Researcher: An exposed methionine lies in the middle of this site on thymidine kinase from Ureaplasma urealyticum serovar 10, and a 63-residue minibinder is modelled against it.

The target sequence is: MAKAHAFSKKVGWIELITGPMFAGKTAELIRRLHRLEYADVKYLVFKPRIDTRSTQNIKSRTGTSLPSIEVENAPEILSYIMSDNFDNEIKVIGIDEVQFFDDRICEVANILAENGFVVIISGLDKNFKGEPFGPIAKLFAYADKITKLTAICNECGAEATHSLRKIDGKYANYDDEIVKIGCQEFYSAVCRHHHKVPNRPYLNANSEEFIRFFKNKKRNKNV

The starting binder is: MSDEEIERLVKRVRNNFFLKSMFENQMGLEDVTAEELRAELRDVREGKAPSSLQRFVQRLKKL

Predicted structure:
């Protein structure tokens, strides 16, 4: 067995749990943290403050929950850990909803890992547009272990990799706000085929030429 | 920074493994002792310590 460096003062690492909405990211974070309780390993969970109401828990889709601390920004995590009231027995730091932090979360996680913490991070990989969400792409480089989850496509049952946003039956527009407070019921998990975002800009003239080609072919067939 | 403040910081650092690890990494030492911490904090007080450690101590004092 390697020396017990996993929870020693000299060794830490970073784990990233990511994927679309409904992929079970928070449930997986809770599962990993619950296993630590059986090993008598103490942990603390942080999440970013998203609205004005404080919540004291992270919750899975199925209702499983753990206490958590809301912070305004990534540096506050370090301030909390450096305080006189921090429980020195805590060796594992959970961070949920990481997509709502800015890139400073990467440095924070790295500092924690360099100084003996195991850091387990969960958050969305893509926003509703199908593009990288917040710091997630940069975090990929810092993570020592990555779990990229999928969900089940709401339309066809295939593996879902995207978060689809619809409001009152209408697909969200590319220019709509990435963060909408209290909007979870407007999302579904979908595969790439069933993901739609109207007005996505295409930057390649070849794409327009390609589309024109298909239109002309349909006219020739009396589309 | 008084001698009393130095002793409070030494106690804080020794009671928090993260802070101890941060000081050890900055000082290039393993298993730093209370006396080594006192000596380093005296160097910070006198402006003799590396600027990174001086900034770290200033942040720690605010907490």
């Amino acid at each position: 067995m390697a020396k017990a460096h996993a929870f020693s003062k000299k060794v830490g690492w970073i784990e990233l749990i990511t994927g679309p909405m409904f992929a079970g990211k928070t449930a997986e974070l809770i599962r990993r943290l619950h296993r630590l309780e059986y090993a008598d390993v103490k942990y603390l969970v942080f999440k970013p403050r998203i609205d004005t109401r404080s919540t004291q828990n992270i919750k899975s889709r199925t209702g499983t929950s753990l206490p958590s601390i809301e912070v305004e920004n990534a540096p506050e995590i370090l301030s909390y850990i450096m305080s006189d009231n921090f429980d020195n027995e805590i060796k594992v730091i959970g961070i949920d909803e990481v997509q709502f932090f800015d890139d400073r979360i990467c440095e924070v996680a790295n500092i924690l890992a360099e100084n003996g913490f195991v850091v387990i991070i969960s958050g969305l990989d893509k926003n509703f547009k199908g593009e990288p969400f917040g710091p997630i792409a940069k975090l990929f480089a810092y993570a020592d272990k990555i779990t990229k989850l999928t969900a089940i496509c709401n339309e066809c049952g295939a593996e879902a990799t995207h978060s689809l946003r619809k409001i009152d039956g209408k697909y969200a527009n590319y220019d709509d706000e990435i963060v909408k407070i209290g909007c979870q019921e407007f999302y579904s998990a979908v595969c790439r085929h069933h993901h739609k975002v109207p007005n996505r800009p295409y930057l390649n003239a070849n794409s327009e030429e390609f589309i024109r080609f298909f239109k002309n072919k349909k006219r020739n067939k009396n589309v | 920074m008084s001698d009393e403040e130095i002793e409070r910081l030494v106690k804080r650092v020794r009671n928090n493994f993260f802070l101890k690890s941060m000081f050890e990494n900055q000082m290039g030492l393993e298993d730093v002792t209370a006396e080594e911490l006192r000596a380093e904090l005296r160097d910070v007080r006198e402006g003799k310590a590396p600027s990174s450690l001086q900034r770290f101590v200033q942040r720690l004092k605010k907490l």

How do the two meet?

Modeller: Every structure and every shift in binding I describe is a prediction, with no measurement behind it. The methionine is target M82, touched by binder F18, L19, F56 and L63. From the binder's second helix, F18 also reaches target L78, I81, I111, L112, N115 and F117, a largely hydrophobic patch. Around it, binder R12 forms a salt bridge with target D84, binder N16 hydrogen bonds to the backbone of target I81, and binder S21 and N25 hydrogen bond to target N115.

Researcher: What happens to binding if we go with F17N/R59Y in the binder?

Modeller: It is predicted to improve, and this variant becomes the running best. In the second helix, N17 keeps the backbone hydrogen bond and packing with target N88 but gives up the phenylalanine's contacts with target K91 and F117. In the fourth helix, where R59 has no lasting partner, Y59 hydrogen bonds to target S79 and rests against M82. Binder N15 and N16 also gain hydrogen bonds, to target N88 and S83 respectively. The changes come together, so neither can take the credit alone.

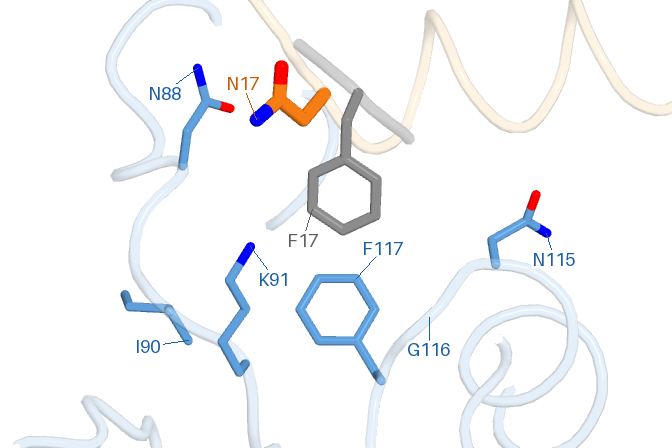
F17N, with the old side chain in gray, the new one in orange, and target residues including N88, K91 and F117 in blue. These views use one predicted model apiece and draw its polar contacts as dashes; the description keeps to bonds found in a majority of the models.

Researcher: Does N16M help or hurt?

Modeller: It hurts predicted binding badly, so N16 stays. From the loop just before the second helix, this asparagine hydrogen bonds to the backbone of target I81 and S83. Methionine has no amide to do that with, and the variant cannot be placed on the target with confidence. I infer that those bonds help position the binder, though there are no reliable new contacts to compare.

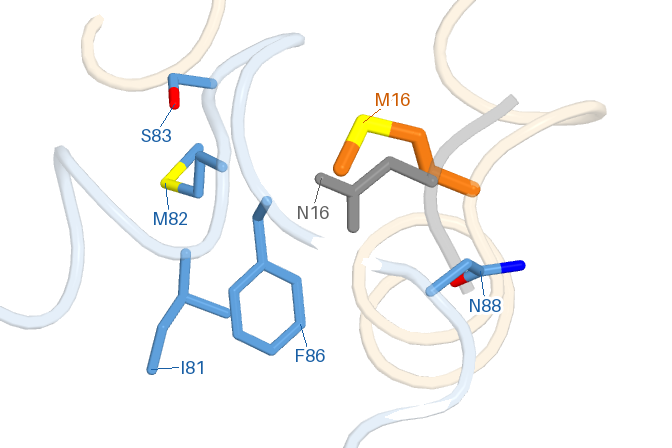
N16M beside target I81, M82, S83, F86 and N88.

Researcher: Describe the binding consequence of L19I or two.

Modeller: Slight predicted improvement, and I19 joins the running best. Both leucine and isoleucine lie against target M82 from the second helix, while binder R12 gains a hydrogen bond to that methionine's backbone. Branching closer to the main chain may give a marginally better fit with the same hydrophobic character.

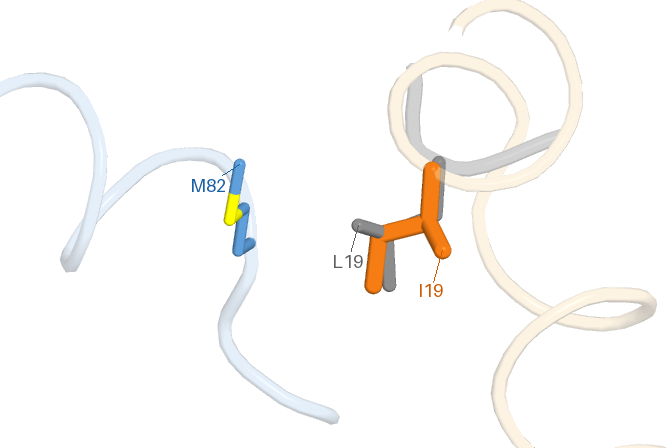
L19I next to target M82.

Researcher: Rate N17R as positive, negative or null for affinity.

Modeller: Null, most likely, by the prediction, so N17 remains. Arginine keeps the contacts with target N88, adds hydrogen bonds to the backbone of target N88 and I90, and reaches target F117. It also puts a positive charge near target K91, and binder R12 loses its bond to the M82 backbone. The gains and costs may cancel.

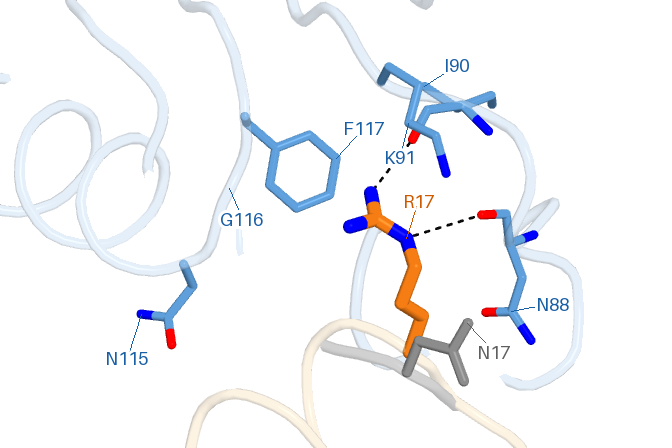
N17R among target residues including N88, I90, K91 and F117.

Researcher: Characterise the effect of E24W on binding to the target.

Modeller: Unfavourable: modelled binding suffers, and E24 stays. This second-helix glutamate only grazes target K10, and tryptophan finds no stable partner. Binder N25 and E30 pick up contacts near the target's N-terminus, but binder F56 and Y59 come away from target M82, and Y59 loses its bond to S79. Those losses may contribute, as may removing a negative charge near target lysines.

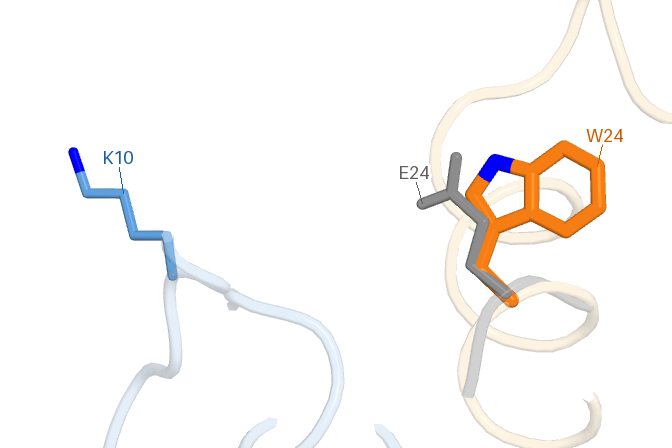
E24W near target K10.

Researcher: What happens to binding with L37A/K61L?

Modeller: Nothing really; it is predicted to be roughly unchanged, and neither change is kept. Position 37 in the third helix and position 61 in the fourth have no sustained contact with the target before or after. The backbone of binder residues 28 to 30 gains hydrogen bonds to target H5, while binder F56 leaves target M82 and binder Y59 loses its bond to S79. Losing those fourth-helix contacts therefore need not lower a design's standing.

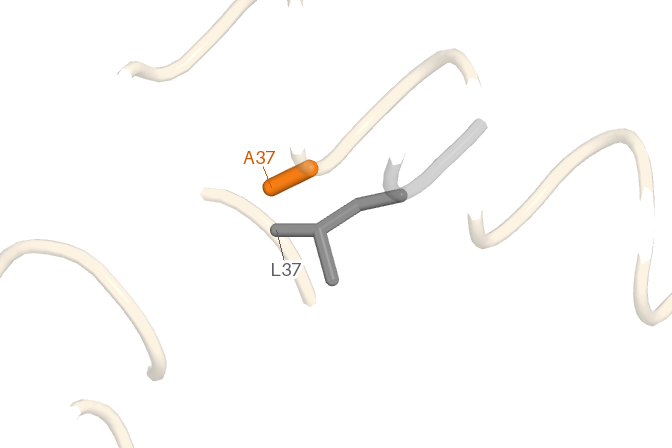
L37A, with no target residue close enough to be drawn.

Researcher: Does N17S help or hurt?

Modeller: It hurts slightly in the prediction, so the running best stands. Serine retains the backbone bond and packing with target N88 and even adds a hydrogen bond to it, so the local contacts do not explain the dip. Binder R12 loses its bond to the backbone of target M82, but that also happens with N17R at no net cost.

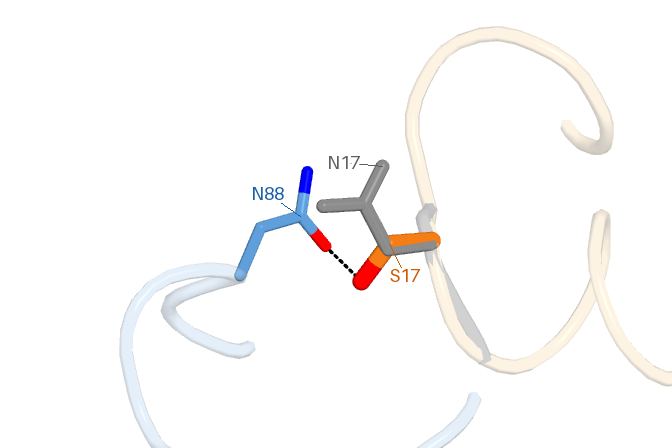
N17S beside target N88.

Researcher: Sum up the binding consequence of D31Q.

Modeller: A slight computed improvement, and Q31 is carried forward. The aspartate in this binder loop just brushes target K10, and the glutamine has no persistent contact. Nothing else is gained or lost at the interface, so the contacts leave this small benefit unexplained.

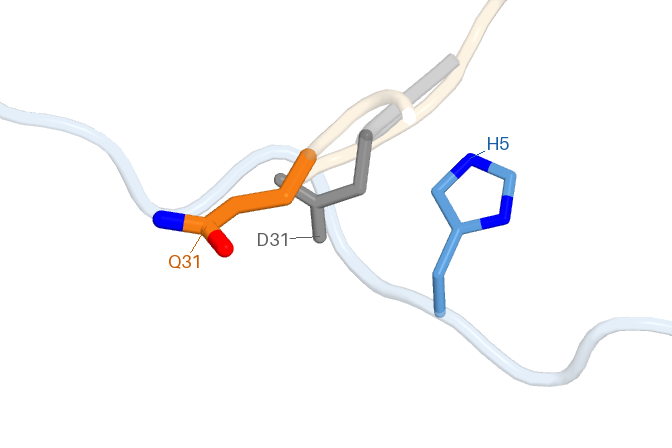
D31Q with target H5.

Researcher: Is M27A positive, negative or null for affinity?

Modeller: Most likely null, as modelled, and M27 stays. Neither side chain engages the target from this spot in the second helix, which may be why trimming it is tolerated. Binder N25 settles against target K9, and binder E30 against target H5 and F7, without evident benefit.

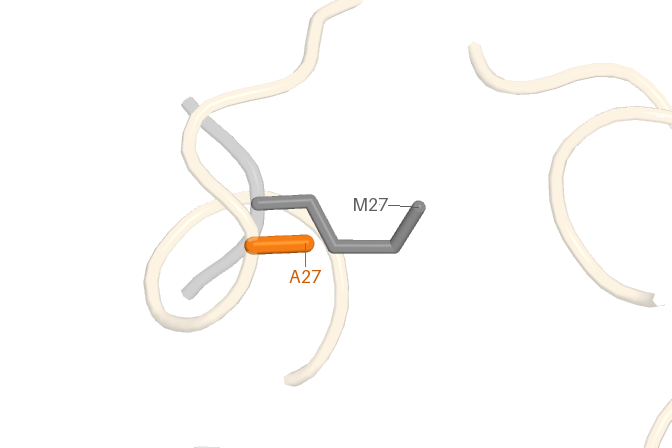
M27A, with no target residue near enough to show.

Researcher: How would you characterise the effect of N17G?

Modeller: Unfavourable: binding is expected to weaken, so we keep N17. Glycine preserves the backbone hydrogen bond to target N88 but has no side chain to lay against it. New contacts from binder N16 to target M82, and from binder E24 to target F7 and K9, do not compensate. The lost packing and glycine's flexibility in a helix are plausible causes. Taken with serine, it suggests that very small residues suit this position less well.

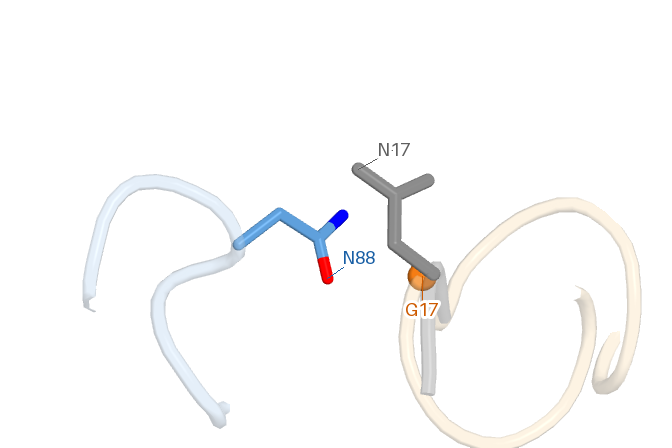
N17G beside target N88.

Researcher: What happens to binding if we go with R14E/Q31D?

Modeller: It stays about the same in the prediction, and the running best keeps R14 and Q31. The charge reversal in the first helix and the restored loop aspartate both fall at positions with no regular target contact. Binder M22 trades packing against target N115 for M82, and binder E24 forms a salt bridge with target K10. Undoing D31Q shows no clear cost here, but its effect cannot be separated from that of R14E.

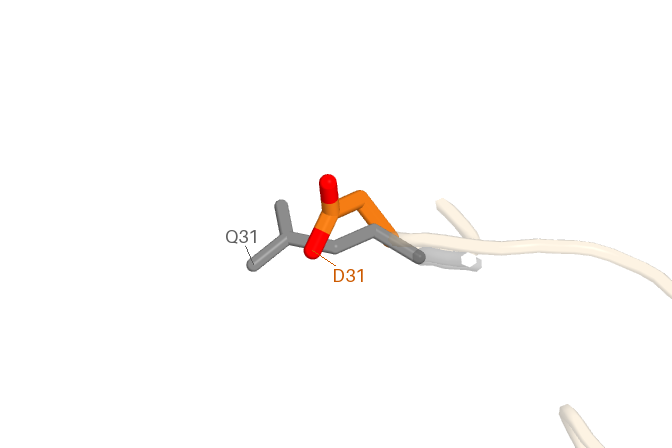
Q31D, with no target residue within drawing distance.

Researcher: Does N17H/Y59R help or hurt?

Modeller: Neither, as computed, so N17 and Y59 remain. Histidine meets target N88 just as asparagine does. Arginine at 59 gives up the tyrosine's contacts with target S79 and M82 and only skims L78, while binder E24 and N25 gain contacts with target K9, and binder G28 with target K3. The tyrosine may be dispensable, or the histidine and the new contacts may offset its loss.

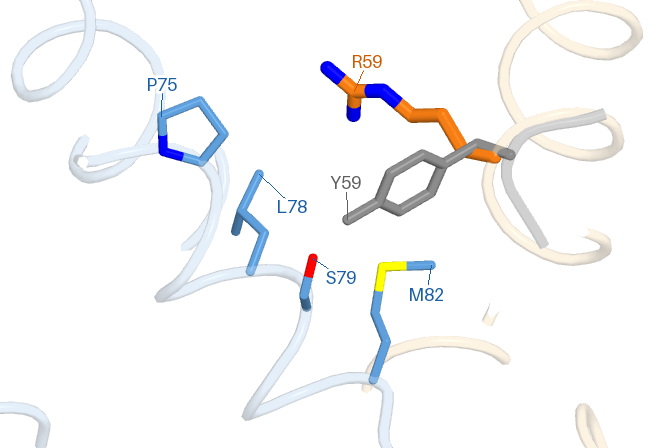
Y59R facing target P75, L78, S79 and M82.

Researcher: Describe the predicted binding consequence of G28F.

Modeller: Decline. G28 stays in the running best. This loop glycine holds no contact with the target, and phenylalanine makes only glancing ones with target A2 and K3. Binder L29 gains packing against target M1 and A2, and binder N25 against target K9, so lost contacts are not the explanation. Glycine may permit a turn after the second helix that phenylalanine adopts less easily.

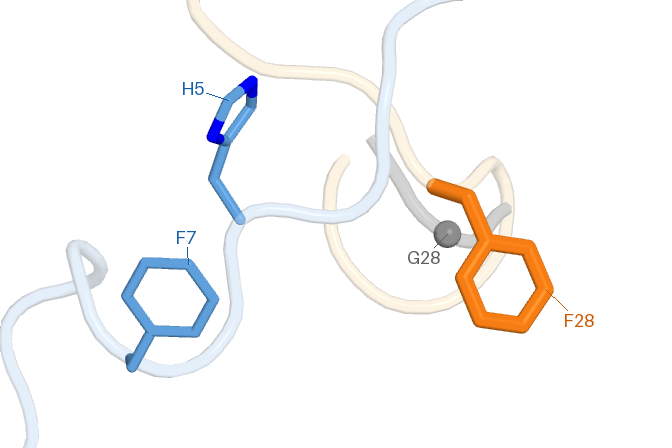
G28F near target H5 and F7.

Researcher: Rate N15R for affinity: positive, negative or null?

Modeller: Negative, most likely, according to the prediction, and N15 is retained. At the end of the first helix, arginine keeps the backbone hydrogen bond to target N88 and adds a salt bridge with target D84. However, binder R12 loses its own bridge to D84, so the arginines may be competing for one carboxylate. New contacts from binder E24, L29 and E30 to target K10 do not rescue the variant.

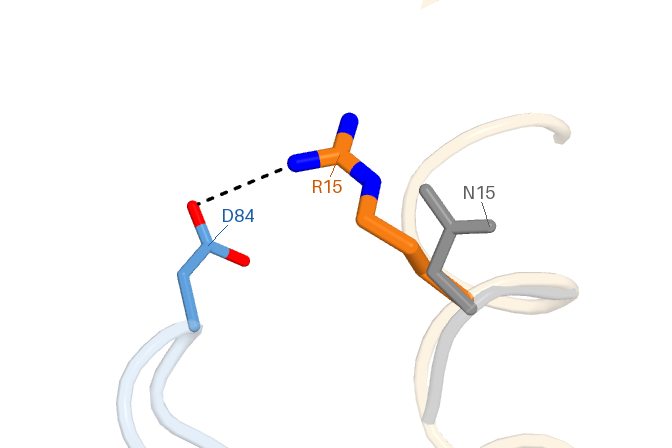
N15R beside target D84.

Researcher: Characterise the effect of Y59T on binding.

Modeller: Neutral: predicted binding is essentially unaltered, and Y59 stays. Threonine loses the hydrogen bond to target S79 and scarcely reaches M82, while binder E24 and E30 gain contacts with target K10. With position 59 changed alone, this suggests that the tyrosine is not essential, however well placed it looks.

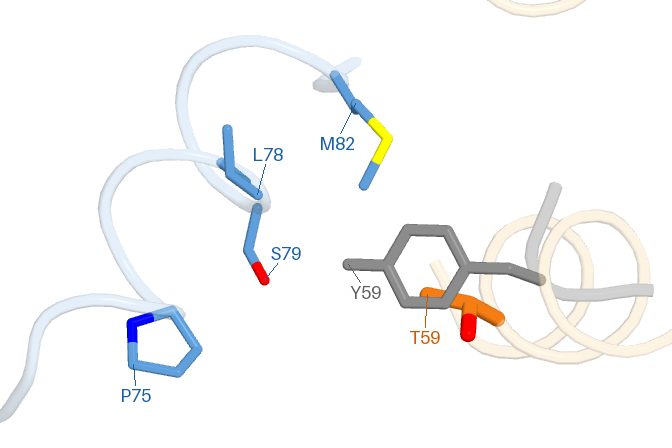
Y59T facing target P75, L78, S79 and M82.

Researcher: What happens to binding with L29V?

Modeller: Very little is predicted to change, so L29 stays. Leucine in this binder loop has no settled partner, and the shorter valine only brushes target K10. Binder E24 gains salt bridges with target K9 and K10, and binder N25 a hydrogen bond to K10. Such polar pairs may add little because water competes for them.

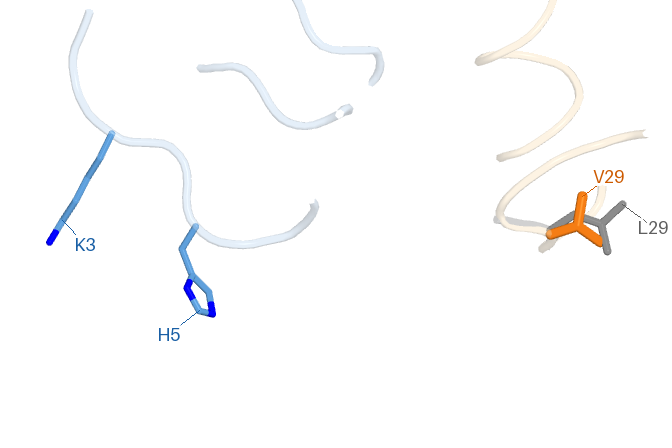
L29V near target K3 and H5.

Researcher: Which design is best overall?

Modeller: The one carrying F17N/L19I/D31Q/R59Y. It is predicted to bind far better than the start, with moderate confidence in the modelled interface.

Its sequence is: MSDEEIERLVKRVRNNNFIKSMFENQMGLEQVTAEELRAELRDVREGKAPSSLQRFVQYLKKL

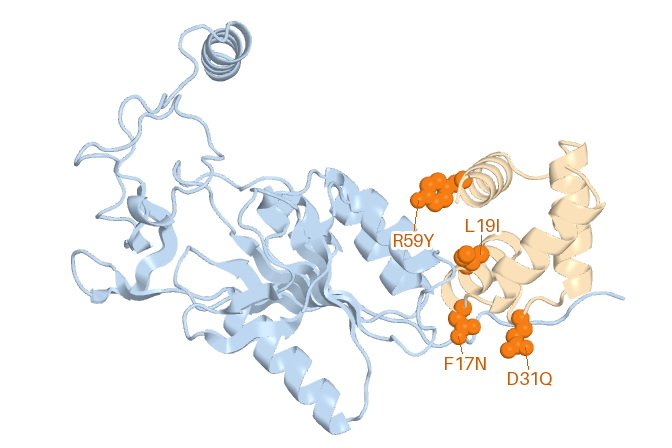
The whole final complex, with the target in pale blue, the binder in pale orange and the side chains that differ from the start as orange spheres.

Researcher: What does this target want from a binder?

Modeller: The predictions favour a hydrophobic centre with a polar rim. Binder F18 supplies an aromatic ring to the patch between target L78 and F117, with binder M22 alongside, and binder I19, F56, Y59 and L63 surround target M82. Binder S21 and N25 offer hydrogen bonds to target N115. Of these positions only 19 and 59 are varied, so the roles of the others rest on the modelled structure. Isoleucine is slightly preferred to leucine at 19, and threonine does about as well as tyrosine at 59.

The strongest preference is for asparagine at binder position 16, where its amide meets the target backbone. At 17, against target N88, the predictions favour a polar side chain larger than serine, such as asparagine or arginine. They also favour keeping N15 and leaving target D84 to binder R12. They argue against methionine at 16, glycine at 17, arginine at 15, and bulky aromatics at 24 or 28. Extra contacts with the target's N-terminal stretch appear often, but they bring no predicted improvement in these variants.